The target is adenylosuccinate lyase from Lactobacillales, an enzyme of purine biosynthesis; the sequence used here may be only part of the protein. The site is a mostly helical surface with adjoining loops, and the binder is a 73-residue minibinder.

Target sequence: MSSVLDSKLMQGNFSTPEIREIWSDHNKLQAQLVVEATLSEVEGELGVIPPEAGEQIAQVAKVENFDLDALVRESAEKRHSLIALIHRLQYLAGESAGEFVHFGVGLE

Starting binder: MKKRIERIRKEGLNLEEVPHEKKKELREIIEAYYERFGSNLSPEDAALLLEEVYETAFEWMEFLAELKEEEEQ

This is the structural model for those sequences.
């Protein structure tokens, strides 16, 4: 039942903790960005947000645009990784599109 | 698929090569929520949508981690 909470598979790879930690944070960031990009694209296509805002958010929601170490530090300070990601993404999207990051689904 | 798993094993874990497939799944989830509940989701429906899309995206992390573990054995 606890497959989402079950880290036994991750425990089996503890022979290189530094590599595992980097991979885990990197993959988490990629997954979060896929979600945010897709949400914004669909909301734009459906008219929930301006279509151009959805496109701009998806364009900047790429892992290479983020400083992983800085994001990890901010996530620890806020005790919530999604909040830190949203703030960084809003900054990257700019004043006109940034207010539509994560629109309609929480934190507001 | 065998070819996809083999590529992941050769190149390491790269979620960027999955985005189109995951985006299609995520798009369908998001579209269904807005079609069913309208463009102004209630806080409860918005929380359910958010939970479902993030759970879907994180399932690939579990899959990729499992493949990585098998490579090390």
């Amino acid at each position: 039942m606890s497959s989402v909470l079950d880290s036994k598979l991750m425990q089996g790879n503890f022979s290189t903790p530094e590599i595992r930690e980097i991979w885990s944070d990197h993959n988490k960031l990629q997954a979060q960005l896929v979600v945010e990009a897709t949400l914004s694209e669909v909301e734009g296509e459906l008219g929930v947000i301006p279509p151009e805002a959805g496109e701009q958010i998806a364009q900047v929601a790429k892992v290479e645009n983020f400083d992983l170490d800085a994001l990890v530090r901010e996530s620890a300070e806020k005790r919530h990784s999604l909040i830190a990601l949203i703030h960084r993404l809003q900054y990257l999207a700019g004043e006109s599109a940034g207010e539509f990051v994560h629109f309609g689904v929480g934190l507001e | 698929m065998k070819k996809r798993i083999e590529r992941i094993r050769k190149e390491g874990l790269n979620l960027e090569e999955v985005p189109h497939e995951k985006k299609k799944e995520l798009r369908e989830i998001i579209e269904a929520y807005y079609e069913r509940f309208g463009s102004n989701l209630s806080p409860e429906d918005a929380a359910l949508l958010l939970e479902e899309v993030y759970e879907t995206a994180f399932e690939w992390m579990e899959f990729l981690a499992e493949l990585k573990e098998e490579e090390e054995q």

All structures and outcomes below are computed predictions, and none has been checked by experiment. Each mutant is made from the working design, the best binder so far, and replaces it only if predicted to bind better.

Q: Is L50M predicted to be beneficial, detrimental or neutral?

A: Neutral. Leu50, in the binder's third helix, rests against target His102 and Val105. Methionine keeps these contacts and also reaches target Leu39, with no evident gain.

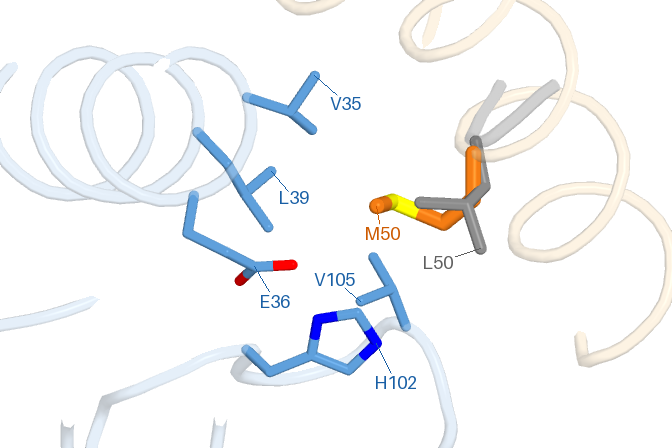
L50M beside target Leu39, His102 and Val105, with the old side chain gray, the new one orange and target residues blue. Dashes in these pictures mark polar contacts in a single prediction; the discussion ignores those that don't recur across predictions.

Q: What does L49F do to binding?

A: It is predicted to impair binding severely. Leu49, in the binder's third helix, only grazes target Val105, and with phenylalanine the binder cannot be placed reliably. The rigid ring may not fit at this edge of the interface.

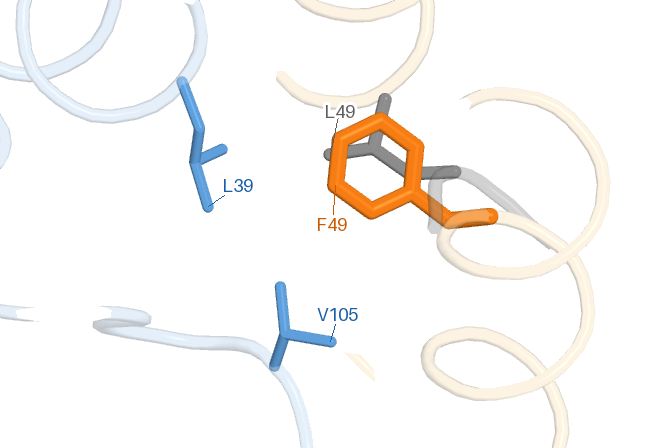
L49F with target Leu39 and Val105.

Q: Suppose Y54V and M61P were introduced together. What would happen to binding?

A: It would be expected to weaken greatly. In the binder's third helix, Tyr54 lies against target Gln32 and Val35 and hydrogen-bonds to Glu36, while binder Met61 touches target Asn27. The mutant has no dependable modelled position. Valine lacks tyrosine's reach and proline disrupts helices, so either could be responsible.

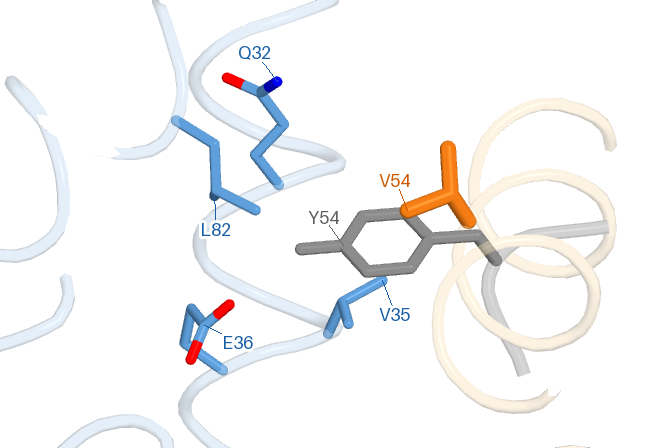
Y54V with target Gln32, Val35, Glu36 and Leu82.

Q: Following L41W and Y54R, how does the mutant compare with the working design?

A: It is predicted to bind far worse. Binder Leu41, in a loop, originally just brushes target Gly104, and the mutant gives no reliable complex. Tryptophan may crowd the loop, or arginine may replace the ring of binder Tyr54 poorly despite the nearby target Glu36.

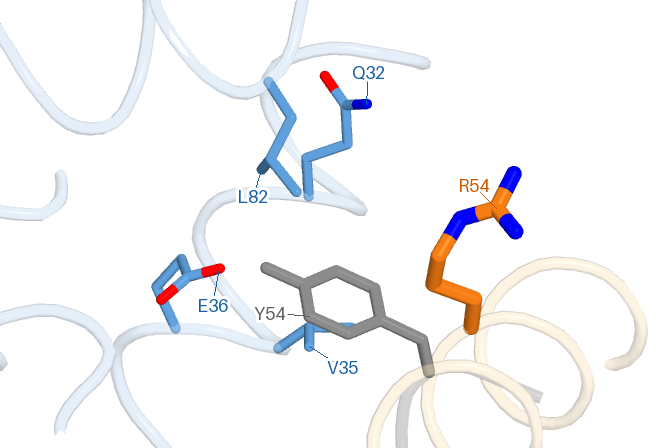
Y54R with target Gln32, Val35, Glu36 and Leu82.

Q: True or false: the R27A mutant is predicted to bind less tightly than the working design.

A: False; predicted binding is roughly equal. Arg27, in the binder's second helix, lies across target Thr38 and Val42 and forms a salt bridge with Glu45. Alanine loses the bridge and most of the packing, and the binder shifts, which may compensate.

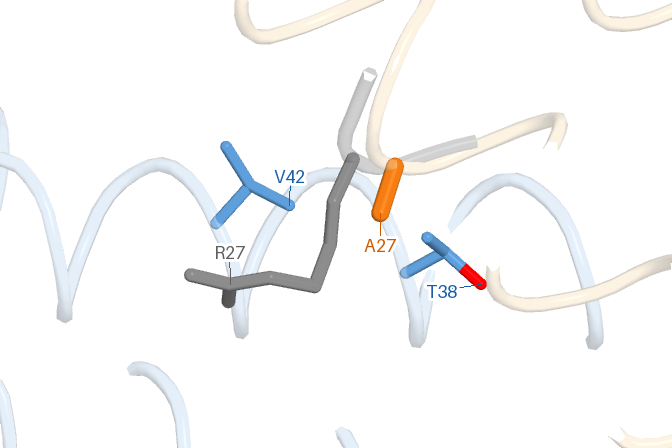
R27A with target Thr38 and Val42.

Q: Does R27K strengthen binding?

A: No, modelled binding stays about the same. Lysine gives up target Thr38, keeps Val42 and pairs with both Glu41 and Glu45. Its positive charge plausibly suits this acidic patch much as arginine's does.

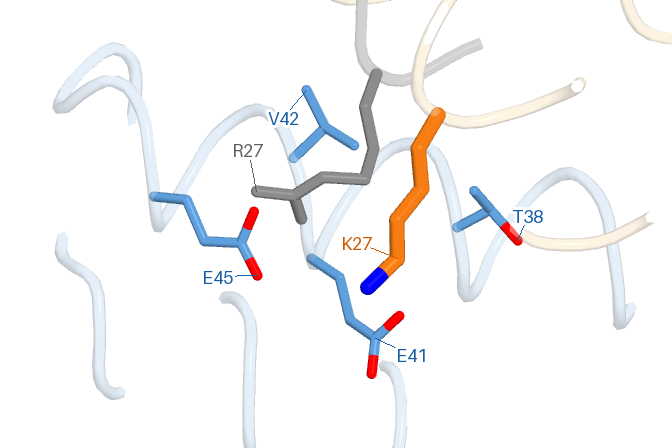
R27K with target Thr38, Glu41, Val42 and Glu45.

Q: Which label fits E69D: beneficial, detrimental or neutral?

A: Neutral, by prediction. Binder position 69, late in the third helix, makes no lasting target contact as either glutamate or aspartate, and the charge is conserved.

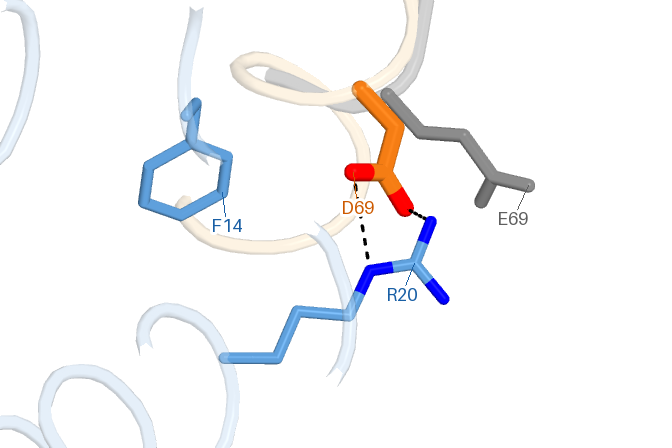
E69D with target Phe14 and Arg20.

Q: How does L64A affect binding?

A: It leaves predicted binding about unchanged. Neither side chain at this third-helix position touches the target steadily. The binder shifts and its Phe58 loses contact with target Ala31, apparently at little cost.

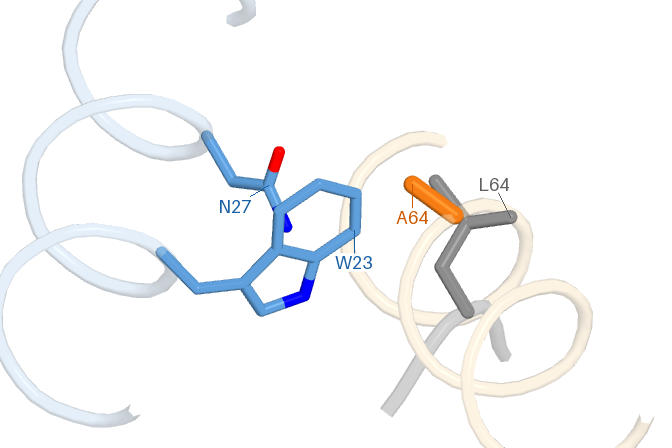
L64A with target Trp23 and Asn27.

Q: Suppose E31R and M61I were introduced. What would happen to binding?

A: It would be expected to improve, and both mutations enter the working design. Glu31, in the binder's second helix, holds a negative charge near target Glu45; arginine turns that likely repulsion into a salt bridge. At binder position 61, isoleucine keeps methionine's contact with target Asn27 and adds the hydrophobic Ile22 and Trp23. Both changes look favorable, but neither can be credited separately.

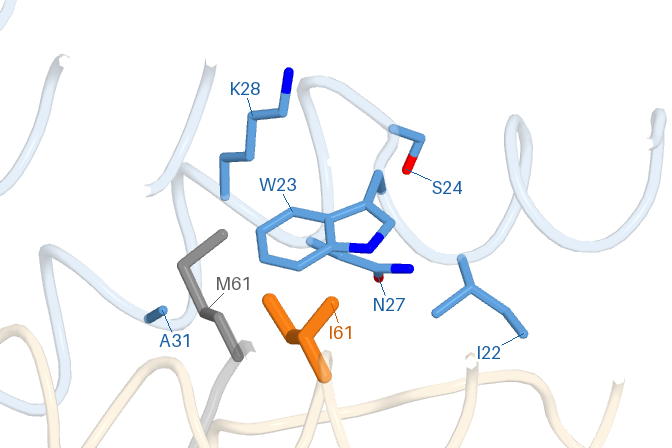
M61I with target Ile22, Trp23, Asn27 and their neighbors.

Q: Following Y54V alone, how does the mutant compare with the new working design?

A: It is predicted to bind far worse. Valine loses the hydrogen bond to target Glu36 and the packing against Gln32, and scarcely reaches Val35. The binder moves, and its Leu15 leaves target Ala31. Losing the tyrosine is enough to do the damage here, which suggests it also contributed in the earlier double mutants.

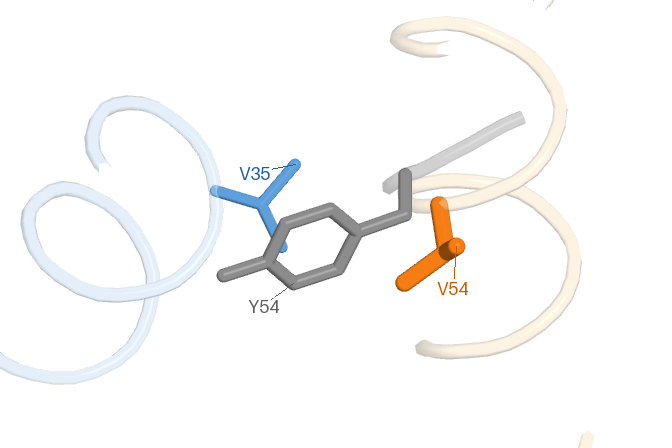
Y54V with target Val35.

Q: True or false: the mutant with K23M and F58Y is predicted to bind less tightly than the working design.

A: True, its computed binding is weaker. Binder Lys23 has no steady contact, whereas methionine reaches target Val34. Binder Phe58, in the third helix, sits against target Trp23 and Ala31, but tyrosine meets Leu5 and Lys8's distant neighbor in sequence, Lys28, instead. Binder Leu15 also loses target Ala31. The added hydroxyl may suit the hydrophobic spot poorly, though K23M could share the blame.

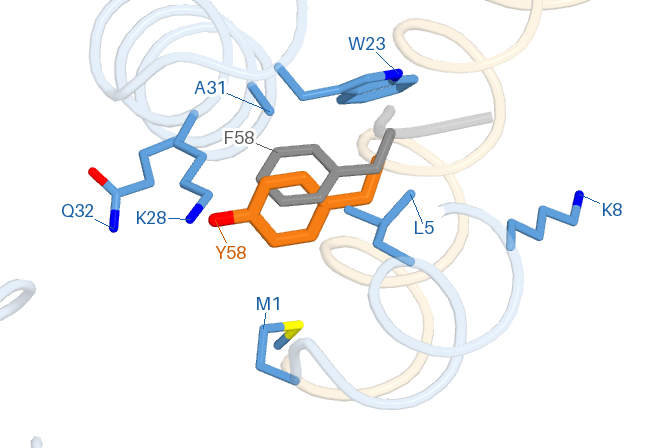
F58Y with target Leu5, Trp23, Lys28, Ala31 and their neighbors.

Q: Does V53A strengthen binding?

A: Yes, it is predicted to, and it joins the working design. Alanine touches target Val35, as valine does, and binder Ala57, a turn further along the third helix, now meets target Ala31. The smaller side chain probably lets the helix settle closer, and alanine also favors helix formation.

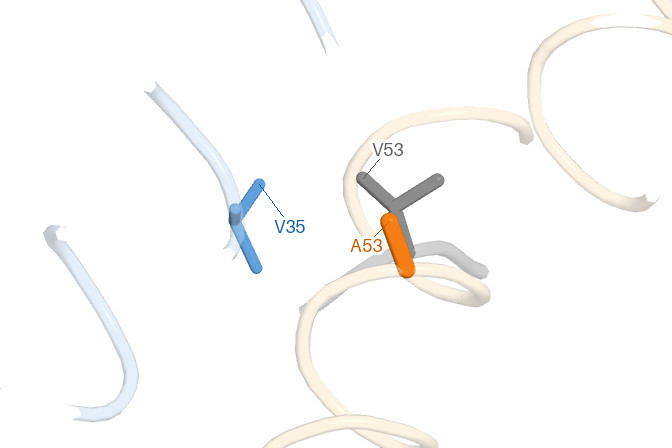
V53A with target Val35.

Q: In this updated working design, is R27K beneficial, detrimental or neutral?

A: Strongly detrimental, according to the prediction. The local contacts do not explain it, since lysine retains target Thr38 and Val42 and the salt bridges to Glu41 and Glu45. However, the binder shifts: its Ile61 trades target Ile22 and Trp23 for Gln30 and Ala31, its Leu13 leaves target Asn27, and its Ile8 meets target Trp23. This rearrangement may be why a previously neutral mutation is now costly.

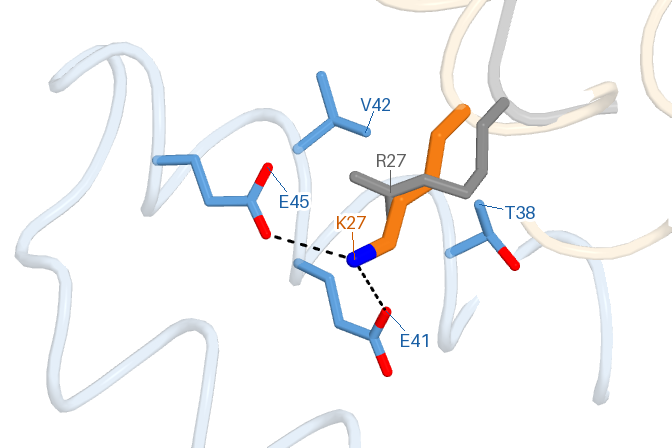
R27K with target Thr38, Glu41, Val42 and Glu45.

Q: What does L49M do to binding?

A: It leaves modelled binding essentially unchanged. Binder Leu49 has no steady contact in this design, and methionine only skims target Leu39 and Val105. A flexible chain may be accommodated more easily than the phenylalanine tried earlier.

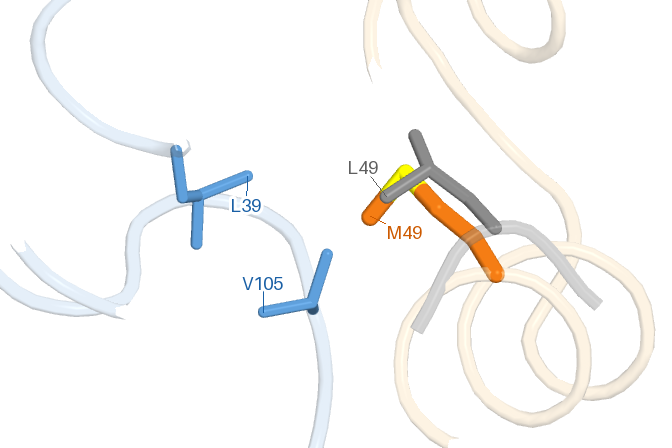
L49M with target Leu39 and Val105.

Q: Suppose A57P were introduced. What would happen to binding?

A: It would be expected to weaken sharply. Proline keeps alanine's contact with target Ala31 and adds Val35, but binder Ala53 loses target Val35, and binder Leu13 and Leu15 stop packing against target Asn27 and Gln30. New contacts from binder Ile5 to target Ile22 and binder Glu55 to target Lys8 do not make up for this. Lacking a backbone amide hydrogen, proline probably distorts the third helix.

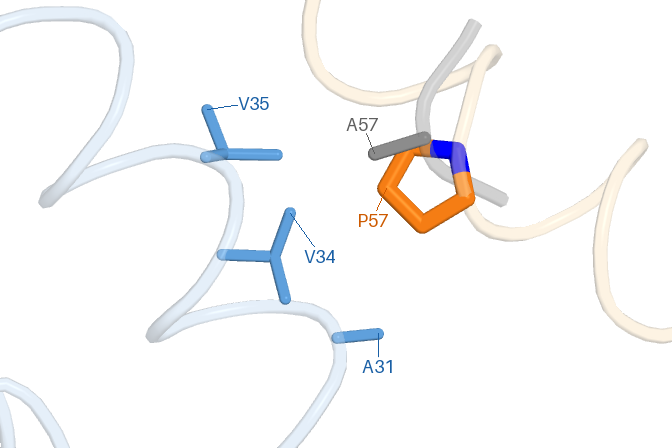
A57P with target Ala31, Val34 and Val35.

Q: Following S39L, how does the mutant compare with the working design?

A: It is predicted to bind comparably. Ser39, in a binder loop, hardly reaches target Val48, while leucine lies against both Leu46 and Val48. Extra hydrophobic contact from this loop seems to add little.

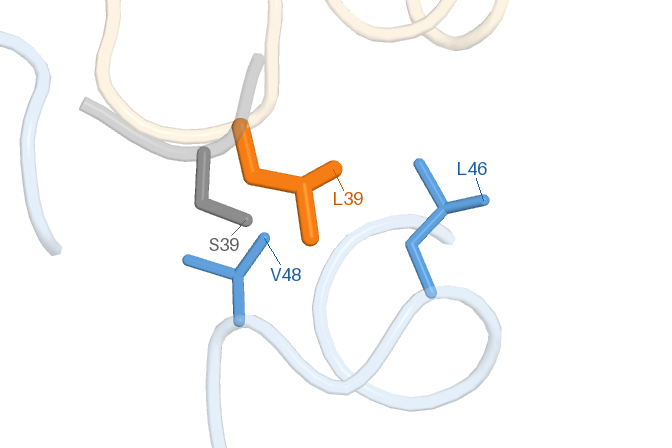
S39L with target Leu46 and Val48.

Q: True or false: the L13A mutant is predicted to bind less tightly than the working design.

A: False; computed binding is roughly equal. Leu13, in a binder loop, touches target Asn27 and makes a backbone hydrogen bond to Gln30. Alanine keeps neither, and binder Leu15 stops packing against target Gln30. New contacts from binder Val18 to target Val34 and binder Trp60 to target Asn27 may offset the losses.

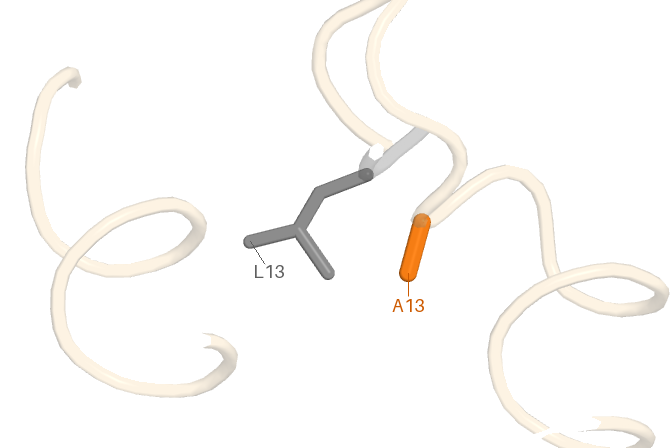
L13A, with no target residue near enough to be drawn.

The best design overall carries E31R, V53A and M61I, and is predicted to bind far better than the starting binder, with a confidently modelled interface.

Final binder: MKKRIERIRKEGLNLEEVPHEKKKELREIIRAYYERFGSNLSPEDAALLLEEAYETAFEWIEFLAELKEEEEQ

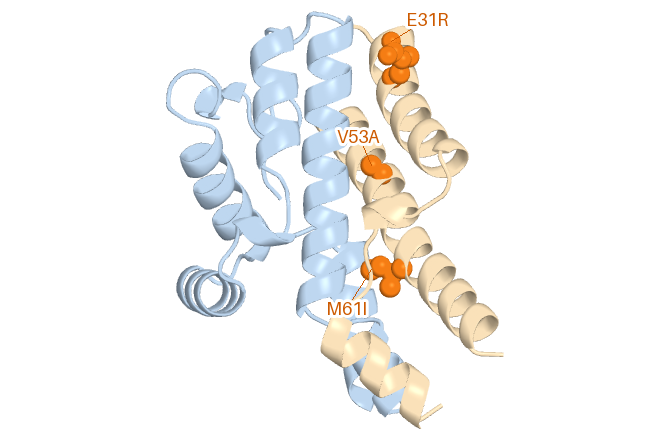
The final complex, with the target pale blue, the binder pale orange and the side chains changed by E31R, V53A and M61I as orange spheres.

Against this target, the predictions favor a binder whose second and third helices carry the interface. On the third, they favor tyrosine at 54 to cover target Val35 and hydrogen-bond to Glu36, and small alanines at binder positions 53 and 57, facing target Val35 and Ala31. Evidence from paired mutations also points to binder Phe58 and Ile61 as hydrophobic partners for the region around target Trp23.

On the second helix, binder Leu26, Ile30 and Tyr34 cover the target from Thr38 to Val48, although no mutant tests them. Binder Arg27 and Arg31 complement the acidic patch at target Glu41 and Glu45. Position 27 tolerates change in the starting binder, but the predictions strongly prefer arginine to lysine in the final one.

The predictions argue against replacing binder Tyr54, putting proline in the third helix or phenylalanine at 49, and probably against placing a negative charge beside target Glu45. Added contact alone, as at binder positions 39 and 50, brings no predicted benefit.